User: How can a small helical binder grip a patch of loops where aromatic and aliphatic side chains lie among polar backbone groups? My target is a transferase from Alphaproteobacteria.

Target sequence: MGENSVILEECTVQPYARLGVGTILWSKVHIGHHAQVGDFCFFASFCGIAGNARVGDCTFFGGQSGLVDNLGVGSNCIVGAGTILTENVPDGALAVSRGVRIVPNGARRFARTLLG

Starting 64-residue minibinder: DEELVKEIIKNDPEAKEVAEKVIEIIEKHGGELKKVMKDIAELFKNNDFSEAVQFVIHDLLKQL

Advisor: In general, it must cover greasy surface without stranding polar groups. Every structure and outcome here is computed, and none is confirmed by experiment.

User: Are E51L and F55M expected to increase the binder's affinity?

Advisor: No, a decrease is expected. These helix 4 swaps remove a charge and an aromatic ring, but neither design docks reliably, so contacts cannot explain the result. The start remains the working design.

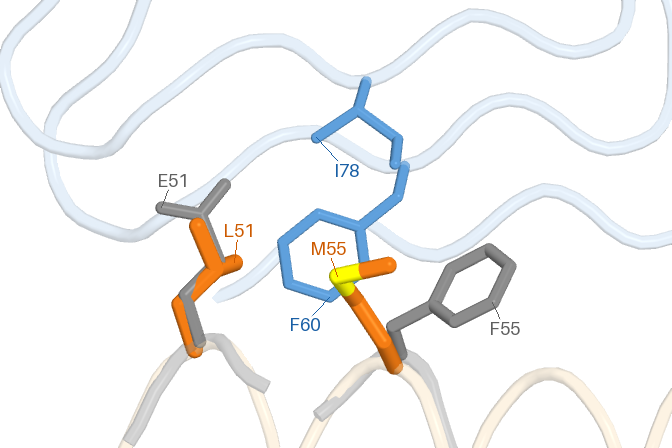
E51L and F55M near target F60 and I78, with the old binder laid onto the new pose, old side chains gray, new ones orange and target residues blue. Here and below, any dashes link polar atoms that lie close in one sampled model; the description keeps to bonds found in a majority of the models.

User: Suppose F44L and V53T were present. Would this be a poorer binder?

Advisor: No, a far better one is predicted, and both swaps stay. The binder now settles into place, with L44 on helix 3 against target L8, I24 and W26, while its T53 makes no lasting contact. Leucine may fit that greasy patch better than a rigid ring, though the swaps are not separated.

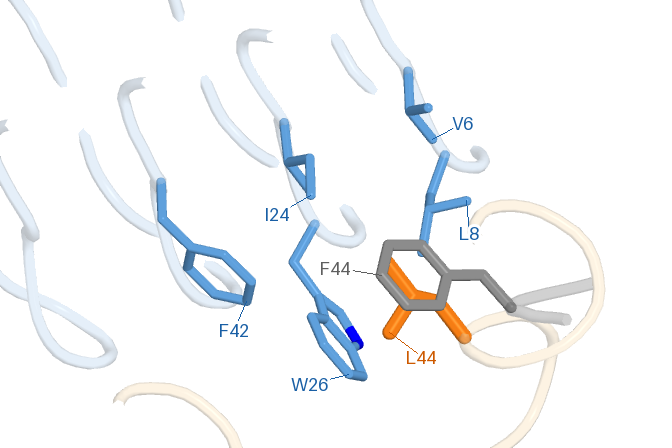
F44L among target V6, L8, I24, W26 and F42.

User: Does the N46Q, E51W variant gain or lose affinity against the working design?

Advisor: It loses predicted affinity. Binder position 46 stays off the target, and tryptophan meets target F60 as glutamate does. Binder K45 even gains contact with target L8, so the contacts leave the loss unexplained.

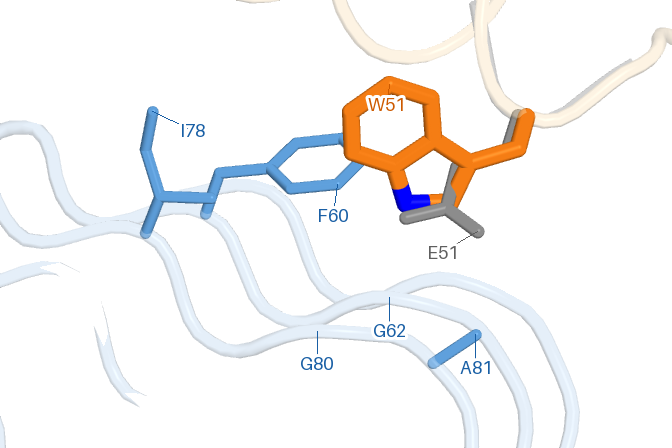
E51W near target F60, G62 and I78.

User: Do N46Y and Q54I make the association less stable?

Advisor: Yes, much less stable in the prediction, with no dependable placement. Binder N46 has no steady partner, but Q54 on helix 4 lies against target W26, F42 and F60. Branched isoleucine may fit those rings poorly, though the tyrosine could contribute.

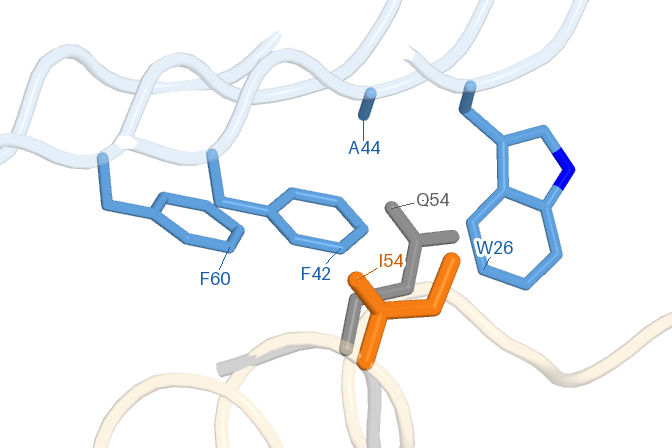
Q54I beside target W26, F42 and F60.

User: Might the D1S, K45R variant bind more poorly?

Advisor: No, it is expected to bind better, and becomes the working design. The binder's first residue stays clear of the target, while R45 on helix 3 grazes target L8, which lysine does not steadily reach. Arginine's broader tip may help, but the evidence is thin.

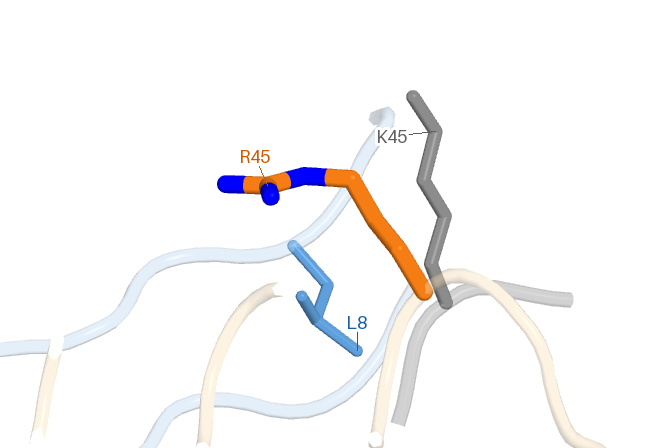
K45R beside target L8.

User: Do E51D and K62Y compromise binding?

Advisor: Yes, predicted binding suffers badly, and the placement becomes uncertain. Binder E51 touches target F60 and G62 and hydrogen-bonds to the G63 backbone, while binder K62 rests on target C58. Shorter aspartate may miss that bond, or tyrosine may crowd the helix end.

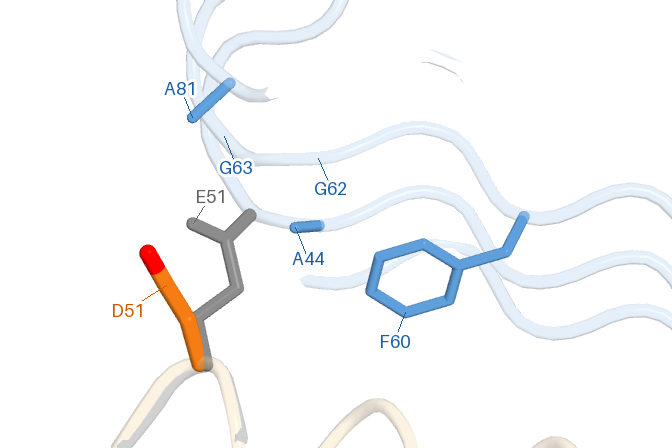
E51D, overlaid on the earlier pose, near target F60, G62 and G63.

User: Are I40W and Q54F expected to raise affinity?

Advisor: No, a large drop is expected, with no clear docking. Binder I40 only brushes target I24, while binder Q54 already fits against the target's aromatic cluster. Either new ring may be too bulky.

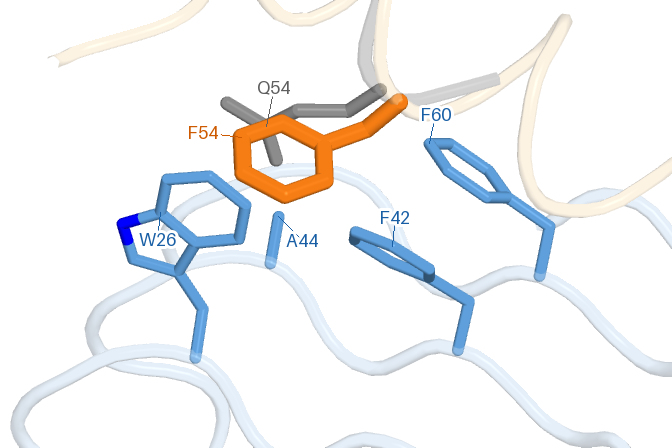
Q54F, overlaid on the earlier pose, with target W26, F42 and F60.

User: Suppose the binder carries M37L and F55W. Is it poorer?

Advisor: Yes, far poorer by prediction, and its position is unresolved. M37 on helix 3 spans target N4, V6, G22 and I24, and F55 on helix 4 covers target F60 and I78. Leucine may lack methionine's flexible reach, or tryptophan may overfill its space.

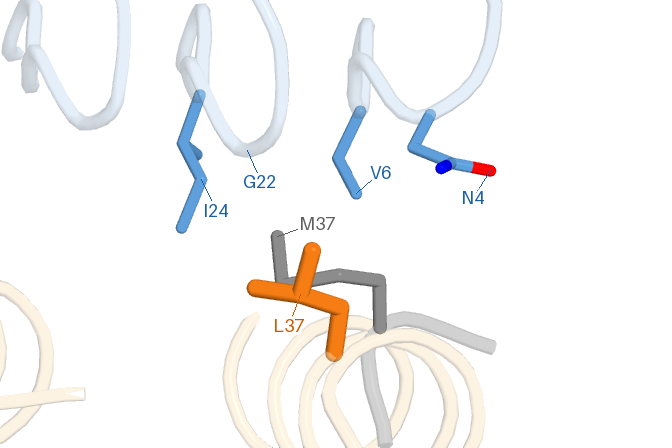
M37L near target N4, V6, G22 and I24.

User: Explain whether I40V with Q54E gains or loses affinity.

Advisor: It loses a great deal of computed affinity. Both positions keep their neighbors, but binder M37 loses target N4, binder L44 loses target L8, and binder I57 loses target F42. A negative charge against aromatic rings may be costly enough to shift both helices, though the smaller valine could share responsibility.

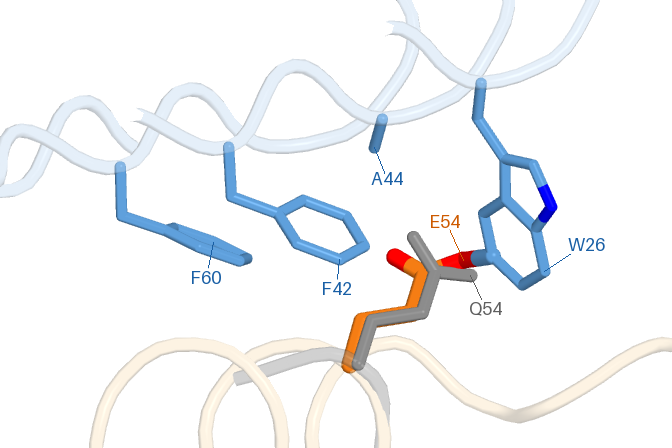
Q54E against target W26, F42 and F60.

User: Do E51R and I57A destabilize the association?

Advisor: Yes, the modelled association is far less stable, with no settled arrangement. Arginine reverses the charge of the side chain bonded to the target's G63 backbone, and alanine trims the one covering target F42. Either could matter.

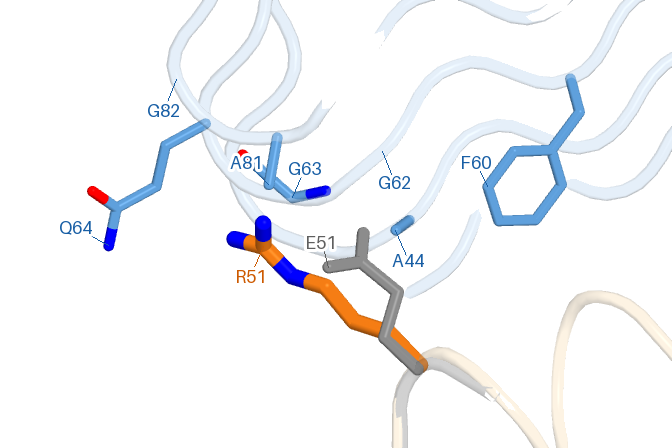
E51R, overlaid on the earlier pose, near target F60, G62 and G63.

User: Might L44F with R45K bind more poorly?

Advisor: Yes, poorer binding is expected from restoring these starting residues. Phenylalanine keeps target L8, I24 and W26 and adds V6, while lysine gives up arginine's light touch on target L8. Touching more residues need not mean fitting better.

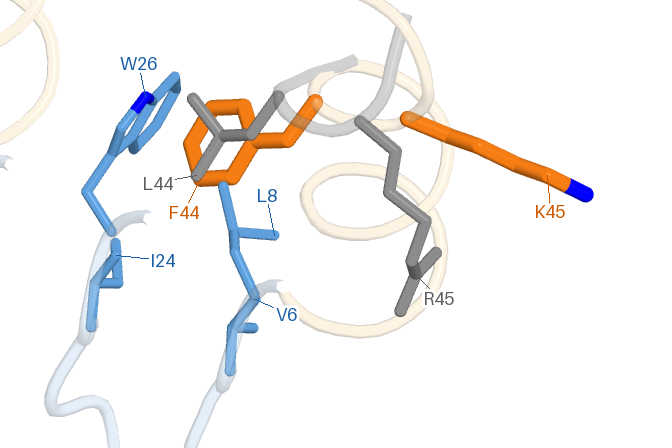
L44F and R45K beside target V6, L8, I24 and W26.

User: Do Q54R and F55Y compromise binding relative to the working design?

Advisor: Yes, severely in the prediction, which offers no trustworthy pose. The original binder pair covers target W26, F42, F60 and I78. Burying a new charge or hydroxyl on this nonpolar surface probably costs favorable interactions with water.

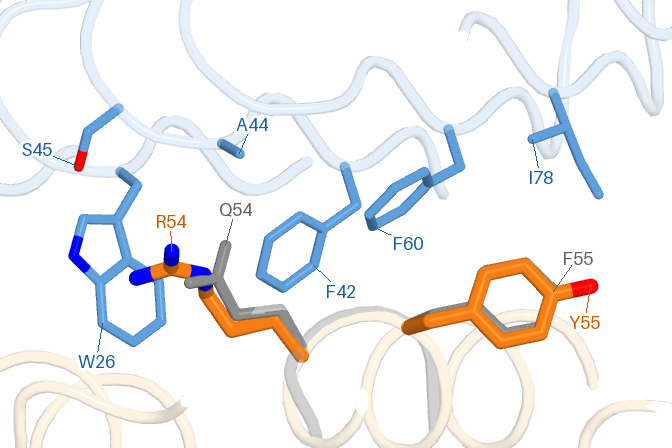
Q54R and F55Y, overlaid on the earlier pose, with target W26, F42, F60 and I78.

User: Is L44F with K62Q expected to increase affinity?

Advisor: No, a steep decrease is expected, and docking becomes unreliable. The ring again replaces leucine at target L8, I24 and W26, while glutamine shortens and neutralizes the side chain on target C58. The fall exceeds that of the previous L44F variant, hinting that binder K62 matters.

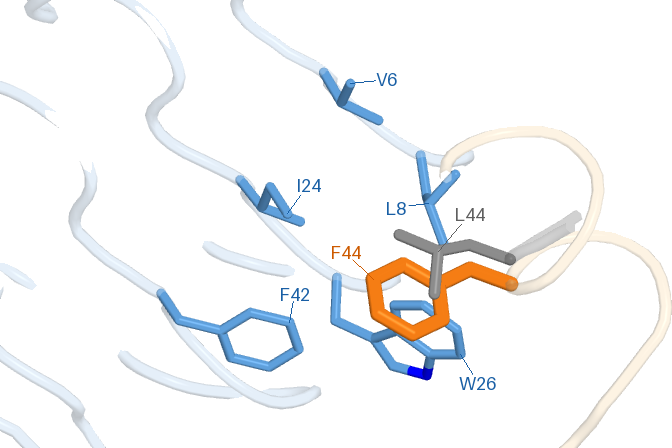
L44F among target V6, L8, I24, W26 and F42.

User: Suppose Q54N and L64G were present. Would binding be poorer?

Advisor: Yes, it is predicted to be much poorer. Asparagine still meets the target's rings, but glycine at the binder's tail abandons target F40. Binder L44 and I57 also lose target L8 and F42, respectively. Either shortening might loosen the fit.

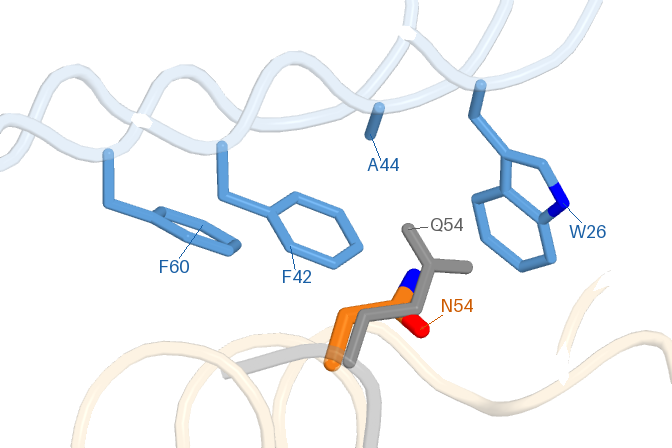
Q54N against target W26, F42 and F60.

User: Does the L33V, A52S variant gain or lose affinity?

Advisor: It gains predicted affinity, and both swaps carry forward. Valine on helix 3 keeps target F40 but releases N4, while binder position 52 stays out of contact. Binder H58 gains a hydrogen bond to the target's F40 backbone, and binder F49 leaves target W26. The helices may be reseating, with neither swap individually credited.

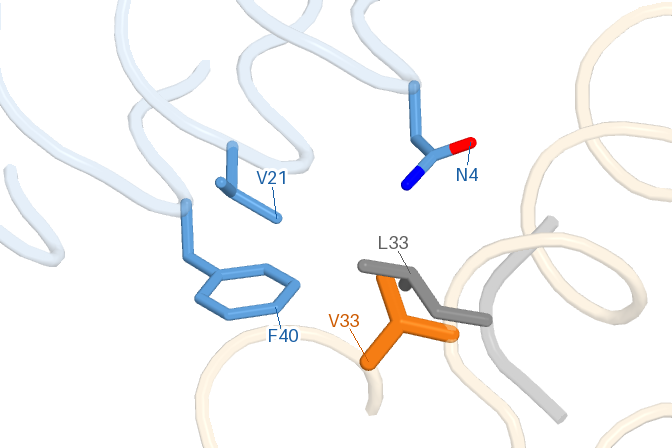
L33V near target N4, V21 and F40.

User: Do K35G and L44I make the association less stable?

Advisor: No, it is computed to be more stable, and both join the working design. Binder position 35 has no steady partner either way. Isoleucine keeps target L8, I24 and W26 and adds V6, although binder H58 loses its bond to target F40. Phenylalanine can also reach target V6, so any benefit from isoleucine probably involves its compact shape.

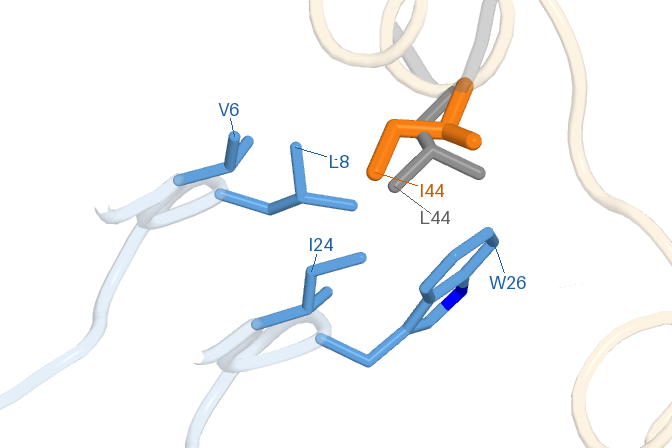
L44I among target V6, L8, I24 and W26.

User: Might M37D with Q54I bind more poorly?

Advisor: Yes, far poorer binding is expected, without a credible placement. Aspartate puts a charge where methionine covers target N4, G22 and I24, and isoleucine again replaces glutamine at target W26 and F42. Both are plausible mismatches.

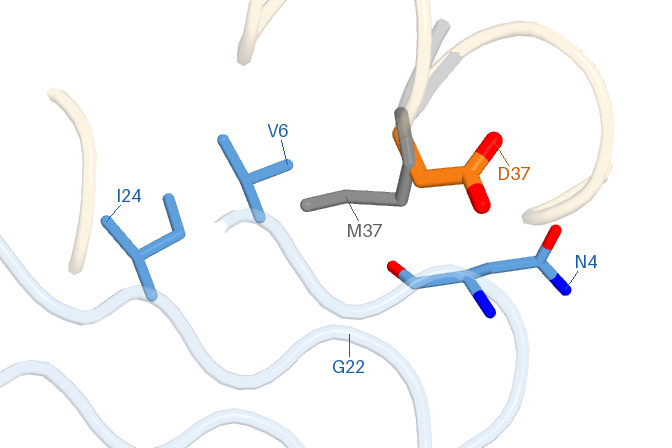
M37D, overlaid on the earlier pose, near target N4, V6, G22 and I24.

User: Which design comes out best overall?

Advisor: The one carrying D1S, L33V, K35G, F44I, K45R, A52S and V53T, which has a confidently modelled interface and far better predicted binding than the start.

Its sequence: SEELVKEIIKNDPEAKEVAEKVIEIIEKHGGEVKGVMKDIAELIRNNDFSESTQFVIHDLLKQL

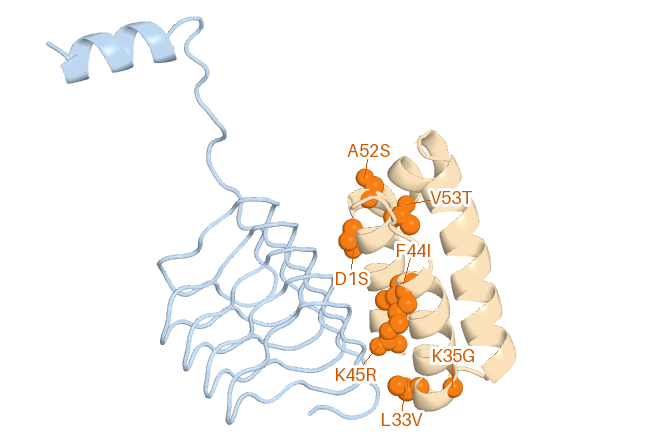
The final complex, with the target pale blue, the binder pale orange and side chains that differ from the start as orange spheres.

User: What does this target want from a binder?

Advisor: The predictions favor two helices presenting mostly nonpolar surface. On helix 3, they favor a branched aliphatic residue at 44 for target V6, L8, I24 and W26, flexible methionine at 37, and compact valine at 33. On helix 4, they favor neutral glutamine at 54 against target W26 and F42, with hydrophobic F55 and I57 nearby. Binder K62 and L64 extend the cover to target C58 and F40.

Polar side chains find the target's backbone: binder R45, E51 and H58 hydrogen-bond to target I7, G63 and C58, respectively.

The predictions disfavor a ring at binder position 44 and every tested replacement of M37, E51, Q54 or F55, even conservative ones. Because the swaps come in pairs, each single-position preference remains an inference.